The site on archaeal Cas2, a CRISPR-associated endoribonuclease, posed a problem of mixed chemistry. Its β-strands presented aliphatic and aromatic side chains next to acidic and polar ones, so a binder had to cover a greasy surface without stranding the charges beside it. The binder here was a nanobody, numbered sequentially along its chain rather than by an antibody scheme. All structures and binding changes were computed, not measured, and reflect how a predictive model rated each variant's interface.

Target sequence: MYVIIVYDVNVERVNQVKKFLRRYLTWIQNSVFEGELSEADLEEVKLGLSDIIDGSEDMVVIYRLPSNRSLKKDVLGIDKSCSSEII

Starting nanobody: QVQLVESGGGLVQAGGSLRLSCAASGRNFSILLAGWFRQAPGKERDIVAAILWDNGIAYYADSVKGRFTISRDNAKNTVYLQMNSLKPEDTAVYYCNAVVRDLDRGRLADSWGQGTQVTVSS

Predicted starting complex, target first:
Amino acid sequence: MYVIIVYDVNVERVNQVKKFLRRYLTWIQNSVFEGELSEADLEEVKLGLSDIIDGSEDMVVIYRLPSNRSLKKDVLGIDKSCSSEII
Amino acid sequence: QVQLVESGGGLVQAGGSLRLSCAASGRNFSILLAGWFRQAPGKERDIVAAILWDNGIAYYADSVKGRFTISRDNAKNTVYLQMNSLKPEDTAVYYCNAVVRDLDRGRLADSWGQGTQVTVSS
């Protein structure tokens, strides 16, 4: 599957997140990584990010683009939806 | 607080075209990533296309490559989905999502639109 990862991480942790993500993905621009991952690698990425980030103040958004299956958006950390609008 | 409003859905015959728009509004924000998702009855919500706001790099689900084009207008804070060569299997509610930075707080947030129905008849 192809993933796009966007993150908002405190400056104290941002370099650790970047170093970790470079093991799996390609840096595109500030706060954005992308690349092809297996399901197993994506689970490793999620677990590793959860160990680094502070769930009370950091946020990671993952867009997943499967080749032939439904894709879901994943959010790690604070999910600060700006409105309570019905989807 | 960023609000997203989709428009441009409707009924169209197979082989036809539609253009969806998603306008973002709110105070003091910037968009980092926007995407179109769709949900057919009884199915999960699937990504269709995504765009990185600053550089305009676009990404597509394999089922829509070559038929759909995502684009954005920075001045209007609007993301578009041009849908060509529509098929009955494209029938779904289409949702806009945007990952934004709240410039007052310096933090990310994400928003969803309410959805717009697209129906493709054979």

The starting design gathered Leu33, Phe37, Ile47, Ala50 and Asn97 around the target's Tyr63. Its CDR2 reached the target's Gln29 and Glu34, and its CDR3 met the target's Asp8. Each variant was compared with its parent, the best design up to that point. Below, target residues are labelled as such or as Cas2's, and all others belong to the binder.

Asp54Glu/Asn55Ile changed two CDR2 residues at the target's Gln29, which Asp54 grazed and Asn55 hydrogen-bonded. After these mutations, predicted affinity was on a par with the parent's. Glu54 took over the hydrogen bond while Ile55 only brushed Cas2's Ile28 and Gln29, so one polar contact seemed to replace another.

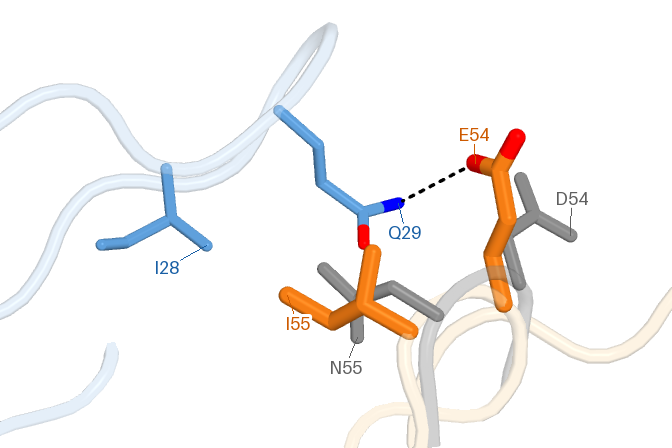
Asp54Glu/Asn55Ile beside Cas2's Ile28 and Gln29, with old side chains gray, new ones orange and target residues blue. Here and below, any dashes link polar atoms that lie close in one sampled model; the description keeps to bonds found in a majority of the models.

Gly106His/Ala109Leu enlarged two CDR3 residues that lay loosely against the target's Asp8 and Met59, respectively. Applied to the parent, the pair was binding-neutral in the model. His106 stayed marginal and Leu109 found no lasting partner, so the extra bulk apparently went unused. The hydrogen bond to Cas2's Gln29 passed from Asn55 to Asp54.

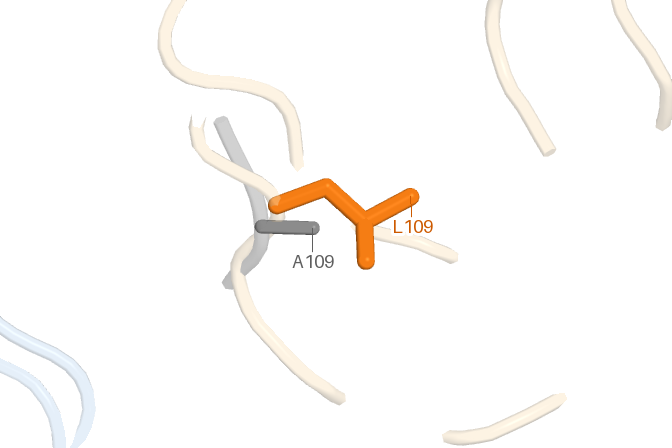
Ala109Leu, with the old binder laid onto the new pose and no target residue near enough to draw.

Gly35Phe/Ala50Trp put aromatics in CDR1 and CDR2, where Gly35 skimmed the target's Tyr63 and Ala50 rested on it. Grafting them onto the parent left its predicted grip essentially unchanged. In a shifted pose, Phe35 met Cas2's Tyr63 and Leu71, and Trp50 met its Tyr2, Ile4 and Leu65. Leu33 and Phe37 lost their hold on the target's Tyr63, which probably offset the new packing.

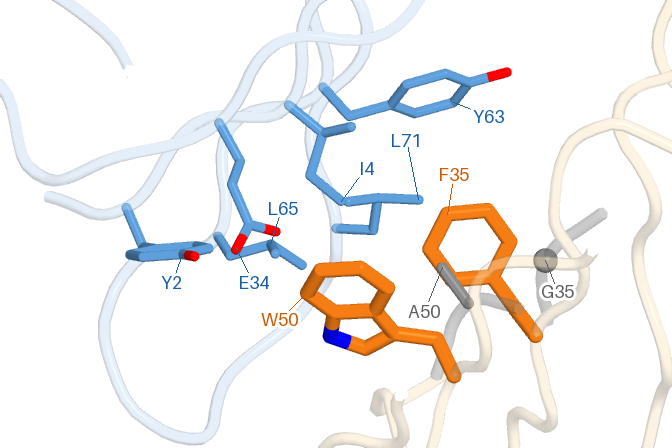
Gly35Phe/Ala50Trp among Cas2's Tyr2, Ile4, Tyr63, Leu65 and Leu71.

Gly35Phe/Val99Ile paired the same phenylalanine with a change in CDR3, where Val99 lay against the target's Val61. The computed affinity roughly equalled the parent's. The pose moved again, and both new residues packed on Cas2's Tyr63 as Phe37, Ile47 and Ala50 left it. That ring seemed merely to have exchanged neighbors.

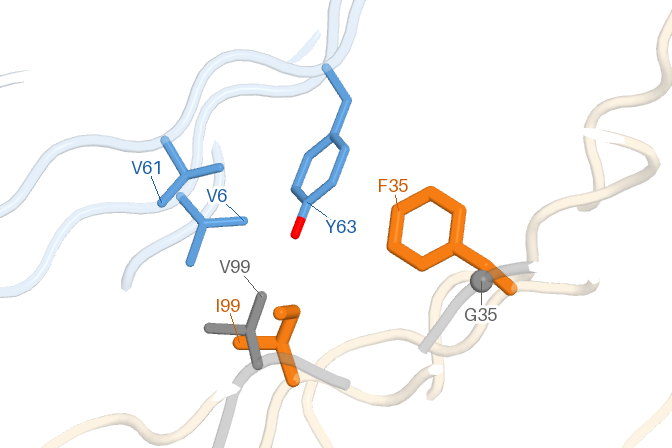
Gly35Phe/Val99Ile near Cas2's Val6, Val61 and Tyr63.

Tyr59Trp/Ala109Val replaced a CDR2 tyrosine that covered the target's Tyr2, Ile4, Glu34 and Leu65 and hydrogen-bonded to that glutamate. Ala109 had only grazed Cas2's Met59. Here the mutations kept predicted binding steady. Trp59 retained the hydrogen bond and traded the target's Leu65 for Ile28, while Val109 made no stable contact. Either aromatic ring, each carrying a hydrogen-bond donor, appeared to suit this patch.

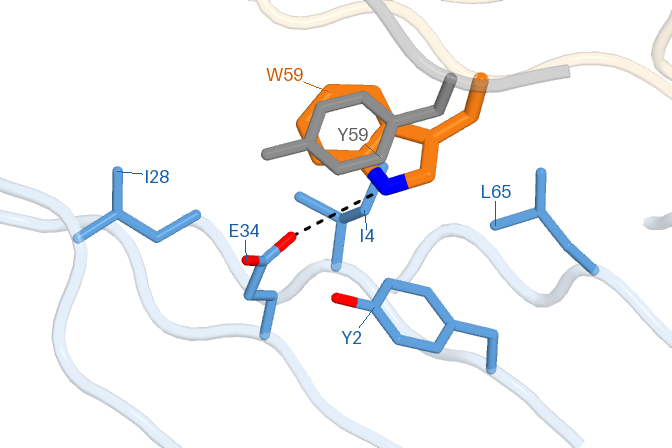
Tyr59Trp with Cas2's Tyr2, Ile4, Ile28, Glu34 and Leu65.

Asp54Thr/Arg101Tyr/Ala109Glu removed a CDR3 arginine that formed a salt bridge with the target's Asp8, along with residues lightly touching Cas2's Gln29 and Met59. This form was predicted to grip about as tightly as the parent. Tyr101 scarcely reached the aspartate, Glu109 had no steady partner, and Thr54 took over Asn55's hydrogen bond. The lost salt bridge may have been dispensable because Arg107 also paired with the target's Asp8.

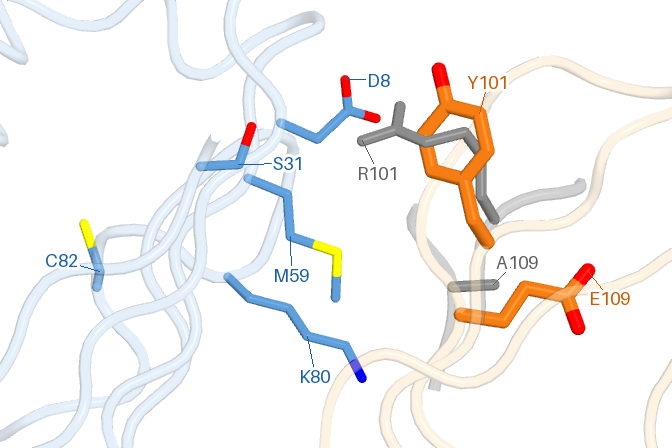
Arg101Tyr/Ala109Glu near Cas2's Asp8, Ser31 and Met59.

Ala34Ser/Ala50Pro/Val99Arg altered a residue in each CDR. Ala34 brushed the target's Tyr63, Ala50 packed against it, and Val99 sat on Cas2's Val61. After these mutations, the binder showed a loss in predicted affinity. No reliable pose emerged. Proline may have distorted a strand, or arginine may have brought charge onto a nonpolar patch, but the effects could not be separated.

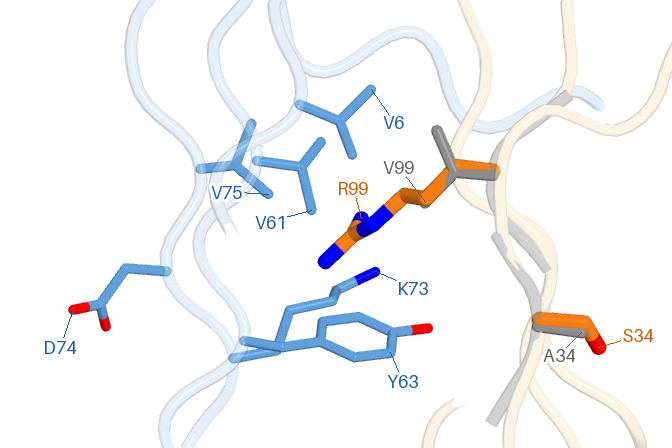
Ala34Ser/Val99Arg laid onto the parent's pose, near Cas2's Val6, Val61 and Tyr63.

Asp54Glu/Asn55Leu/Tyr59Lys changed both residues facing the target's Gln29 and the tyrosine spanning its Tyr2, Ile4, Glu34 and Leu65. Applied to the parent, the set was computed to be binding-neutral. Glu54 and Leu55 made only glancing contacts. Lys59 formed a salt bridge with Cas2's Glu34 and both packed on and hydrogen-bonded to its Tyr2, so charge pairing plausibly made up for the missing ring.

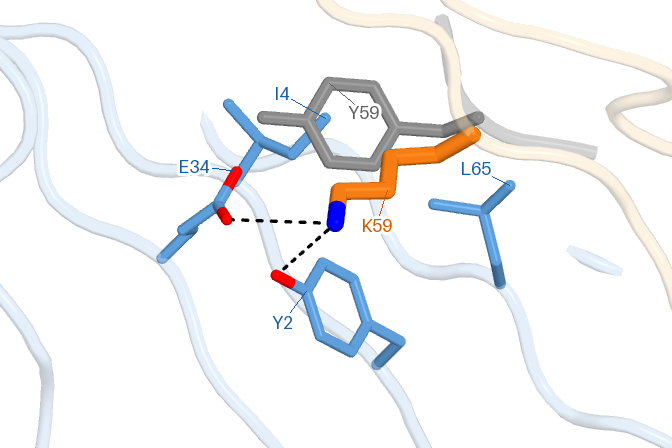
Tyr59Lys with Cas2's Tyr2, Ile4, Glu34 and Leu65.

Leu33Trp/Arg101Lys replaced the CDR1 leucine lying on the target's Val6 and Tyr63, and an arginine paired with its Asp8. Grafting these onto the parent loosened its predicted grip. The model could not place the binder with confidence. Since position 101 had already tolerated tyrosine, crowding by Trp33 was the likelier cause.

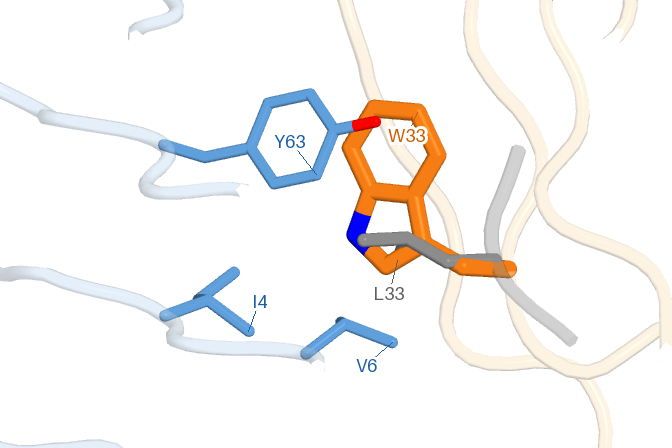
Leu33Trp against Cas2's Ile4, Val6 and Tyr63.

Asn55Leu/Leu108Lys changed the asparagine bonded to the target's Gln29 and a CDR3 leucine that packed on its Tyr7 and Asp8, with a backbone hydrogen bond to the latter. The predicted affinity far exceeded the parent's, and this variant became the new parent. Lys108 kept the backbone bond and added a salt bridge to Cas2's Asp8 and a hydrogen bond to its Ser31. Elsewhere, Gly35 and Asn97 gained backbone hydrogen bonds with the target's Tyr63, and Leu33 reached its Ile4. Leu55 made only faint contacts and had appeared in a neutral variant, which pointed to Lys108 without isolating it.

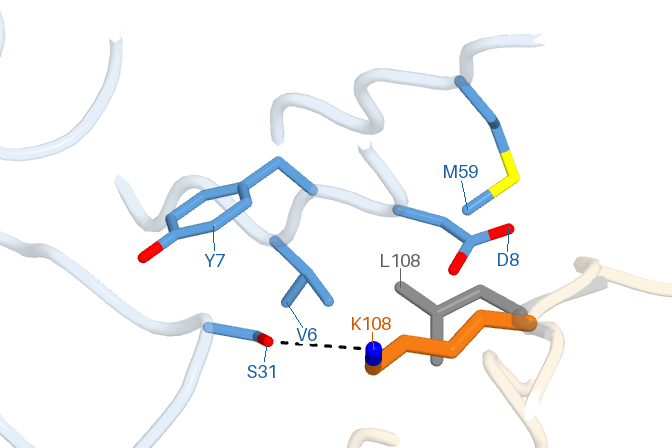
Leu108Lys near Cas2's Tyr7, Asp8 and Ser31, with the old binder laid onto the new pose.

Leu33Tyr/Asn97Tyr replaced the leucine on the target's Ile4, Val6 and Tyr63, and the CDR3 asparagine that held Cas2's Tyr63 through packing and hydrogen bonds. Here the mutations sharply lowered predicted binding. No dependable pose was found, perhaps because this closely packed center had no room for the added rings.

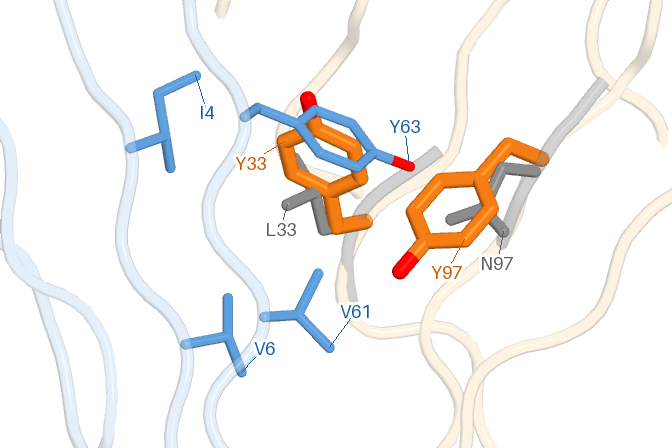
Leu33Tyr/Asn97Tyr laid onto the parent's pose, with Cas2's Ile4, Val6, Val61 and Tyr63.

Ala58Thr/Lys108Met changed a CDR2 alanine skimming the target's Lys72 to Asp74, and the lysine engaging its Asp8 and Ser31. This form gripped about as tightly as the parent in the model. The pose shifted and Thr58 had no steady contact. Met108 kept the backbone bond and lay along Cas2's Val6, Tyr7, Asp8 and Met59, suggesting that packing by a long, flexible chain could substitute for the charge.

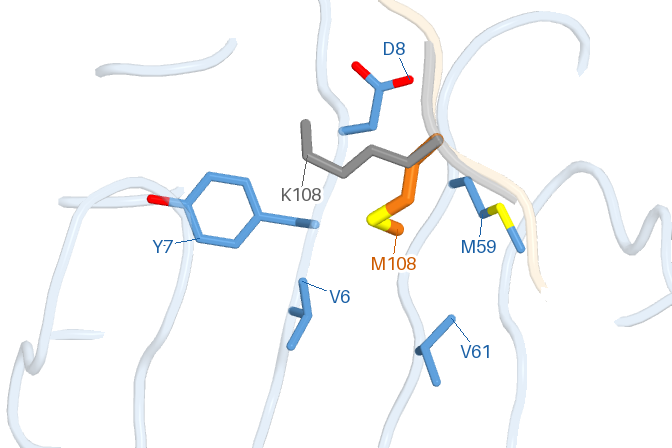
Lys108Met along Cas2's Val6, Tyr7, Asp8 and Met59, with the old binder laid onto the new pose.

Lys108Arg/Asp110Ser changed that same lysine and a CDR3 aspartate resting on the target's Val61. After these mutations, predicted affinity fell far below the parent's. Arg108 kept the hydrogen bonds to Cas2's Asp8 and Ser31 but made no salt bridge, Ser110 only grazed its Met59, and Gly35 lost its backbone bond. Arginine's broader tip may have fitted poorly, or serine may have been too short to pack.

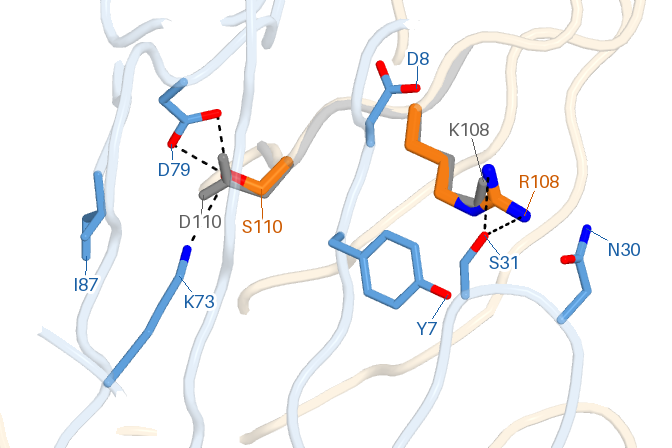
Lys108Arg/Asp110Ser near Cas2's Tyr7, Asp8 and Ser31, with the old binder laid onto the new pose.

Ile57Thr/Gly106Val/Arg107Tyr replaced a CDR2 isoleucine on the target's Lys73 and Val75, a glycine grazing its Asp8, and an arginine that paired with that aspartate and bonded to the backbone of Cas2's Glu57. Applied to the parent, they strongly disfavored predicted binding. The binder adopted a different pose, with Tyr107 on the target's Lys80 and the other two making no lasting contact. Losing the arginine's polar anchor was a plausible cause.

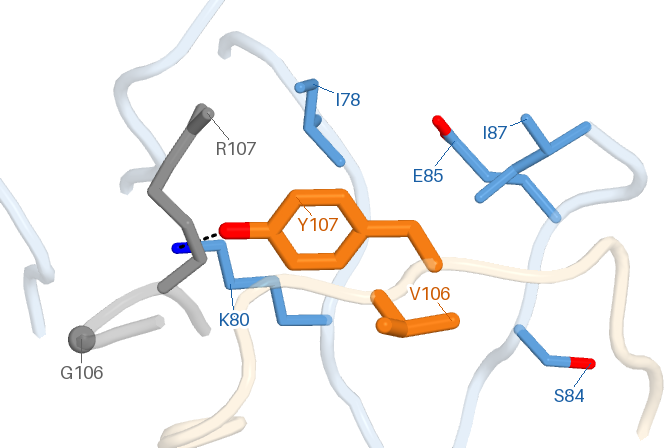
Gly106Val/Arg107Tyr near Cas2's Ile78, Lys80 and Ser84, with the old binder laid onto the new pose.

Leu52Glu/Tyr59Val/Asn97Leu changed a CDR2 leucine lightly touching the target's Ile28, Gln29, Val32 and Glu34, the tyrosine bonded to that glutamate, and the asparagine on Cas2's Tyr63. Grafting them onto the parent greatly loosened its modelled grip. No trustworthy pose resulted. Two hydrogen-bonding side chains had gone and an acid had arrived near the target's Glu34, any of which could have contributed.

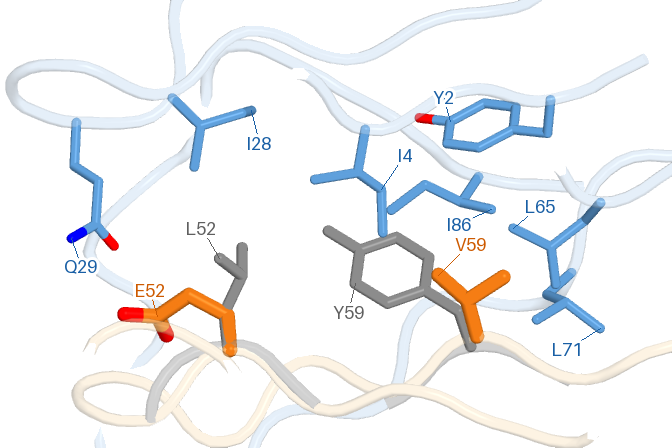
Leu52Glu/Tyr59Val laid onto the parent's pose, with Cas2's Tyr2, Ile4, Ile28 and Gln29.

Leu52Ser/Leu55Lys replaced two CDR2 leucines, both in light contact with the target's Ile28 and Gln29. The predicted affinity trailed the parent's by a wide margin. The model gave no convincing pose, and such light contacts did not explain the loss. Leu52 may have helped shape the loop or shield the nearby Cas2 Val32.

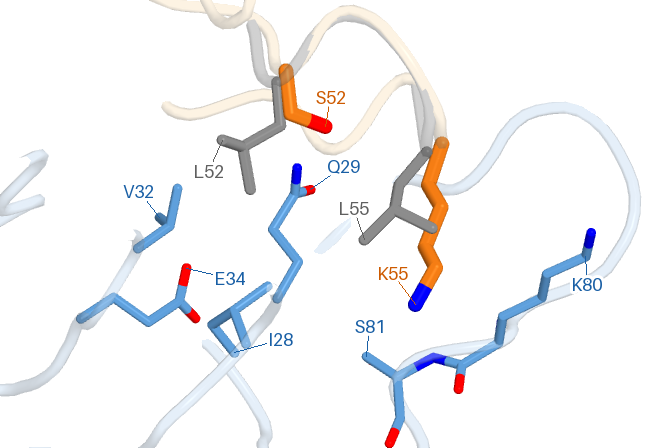
Leu52Ser/Leu55Lys laid onto the parent's pose, with Cas2's Ile28, Gln29, Val32 and Glu34.

Leu32Val/Ile57Arg changed a CDR1 leucine on the target's Val6 and Val32, and the isoleucine on its Lys73 and Val75. Here the mutations raised predicted binding, and the variant became the parent. In a shifted pose, the binder's Val32 still touched Cas2's Val6, and Arg57 formed a salt bridge with its Glu34. That pairing may have helped, although Lys108 lost its own salt bridge while gaining packing on the target's Val6.

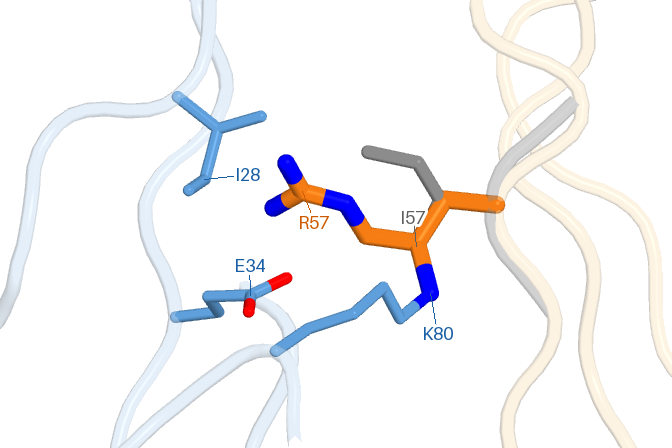
Ile57Arg near Cas2's Ile28, Glu34 and Lys80, with the old binder laid onto the new pose.

Ala58Thr/Val100Thr/Asp110Asn changed two residues with no steady target contact and an aspartate that now only brushed Cas2's Met59 and Val61. This form was predicted to grip more tightly and was carried forward. Neither threonine engaged the target, but Asn110 packed on its Val61 and Arg57 settled against its Glu34. A neutral amide may have sat more easily than an acid on a nonpolar patch, though these small changes explained the gain only in part.

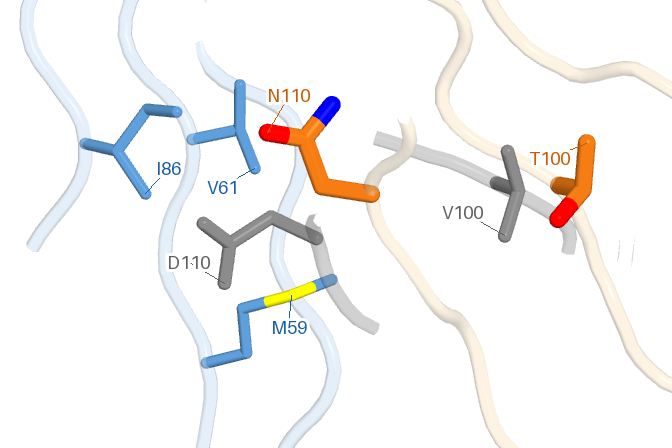
Val100Thr/Asp110Asn near Cas2's Met59, Val61 and Ile86.

Leu33Val/Lys108Val shortened the leucine on the target's Ile4, Val6 and Tyr63, and the lysine contacting its Val6, Tyr7, Asp8 and Ser31. After these mutations, the binder showed a large loss in predicted affinity. Val33 reached only Cas2's Tyr63. Val108 kept the backbone bond and packed on the target's Asp8 and Met59, but lost the other contacts. Gly35, Ala50 and Leu52 also lost contacts, suggesting that one or both valines were too short.

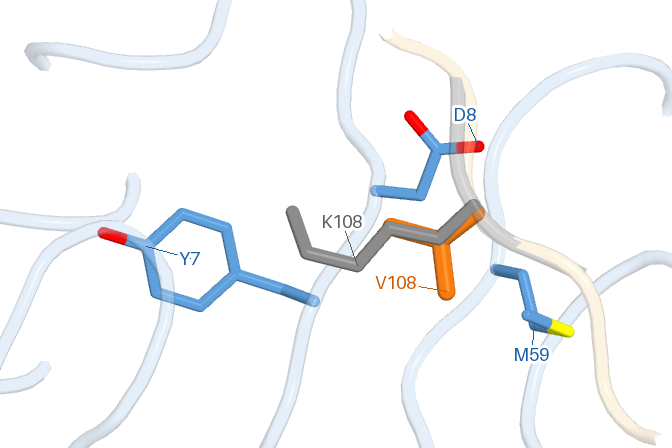
Lys108Val with Cas2's Tyr7, Asp8 and Met59, with the old binder laid onto the new pose.

The best design overall carried Leu32Val/Asn55Leu/Ile57Arg/Ala58Thr/Val100Thr/Leu108Lys/Asp110Asn. It was predicted to bind far better than the starting nanobody, through a confidently modelled interface.

Final sequence: QVQLVESGGGLVQAGGSLRLSCAASGRNFSIVLAGWFRQAPGKERDIVAAILWDLGRTYYADSVKGRFTISRDNAKNTVYLQMNSLKPEDTAVYYCNAVTRDLDRGRKANSWGQGTQVTVSS

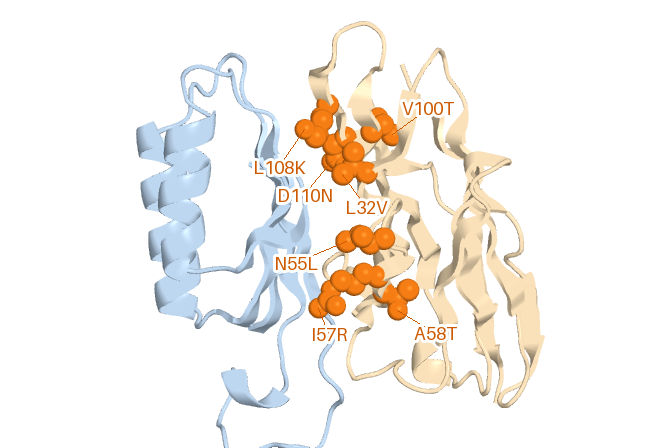
The final complex, with Cas2 pale blue, the binder pale orange and side chains that differ from the start as orange spheres.

The predictions favored a close fit around the target's Tyr63, supplied by Leu33, Phe37, Ile47 and Ala50, with hydrogen bonds from Asn97 and the Gly35 backbone. Leucine suited position 33, since variants carrying larger or smaller residues there all fared worse, as did those replacing Leu52 or Asn97. Val99 and a neutral Asn110 covered Cas2's Val61.

At the acidic flanks, the predictions favored Arg107 on the target's Asp8 and a long, unbranched residue at 108, either lysine or methionine. Cas2's Glu34 was served by Arg57 and by a hydrogen-bond donor at 59, where tryptophan and lysine also held up in place of tyrosine.

Extra bulk at 35, 50 or 109 brought no predicted gain. The changes to avoid were aromatics at 33 or 97, polar residues at 52, valine or arginine at 108, and loss of Arg107. Each came with other mutations, so these preferences remained inferences.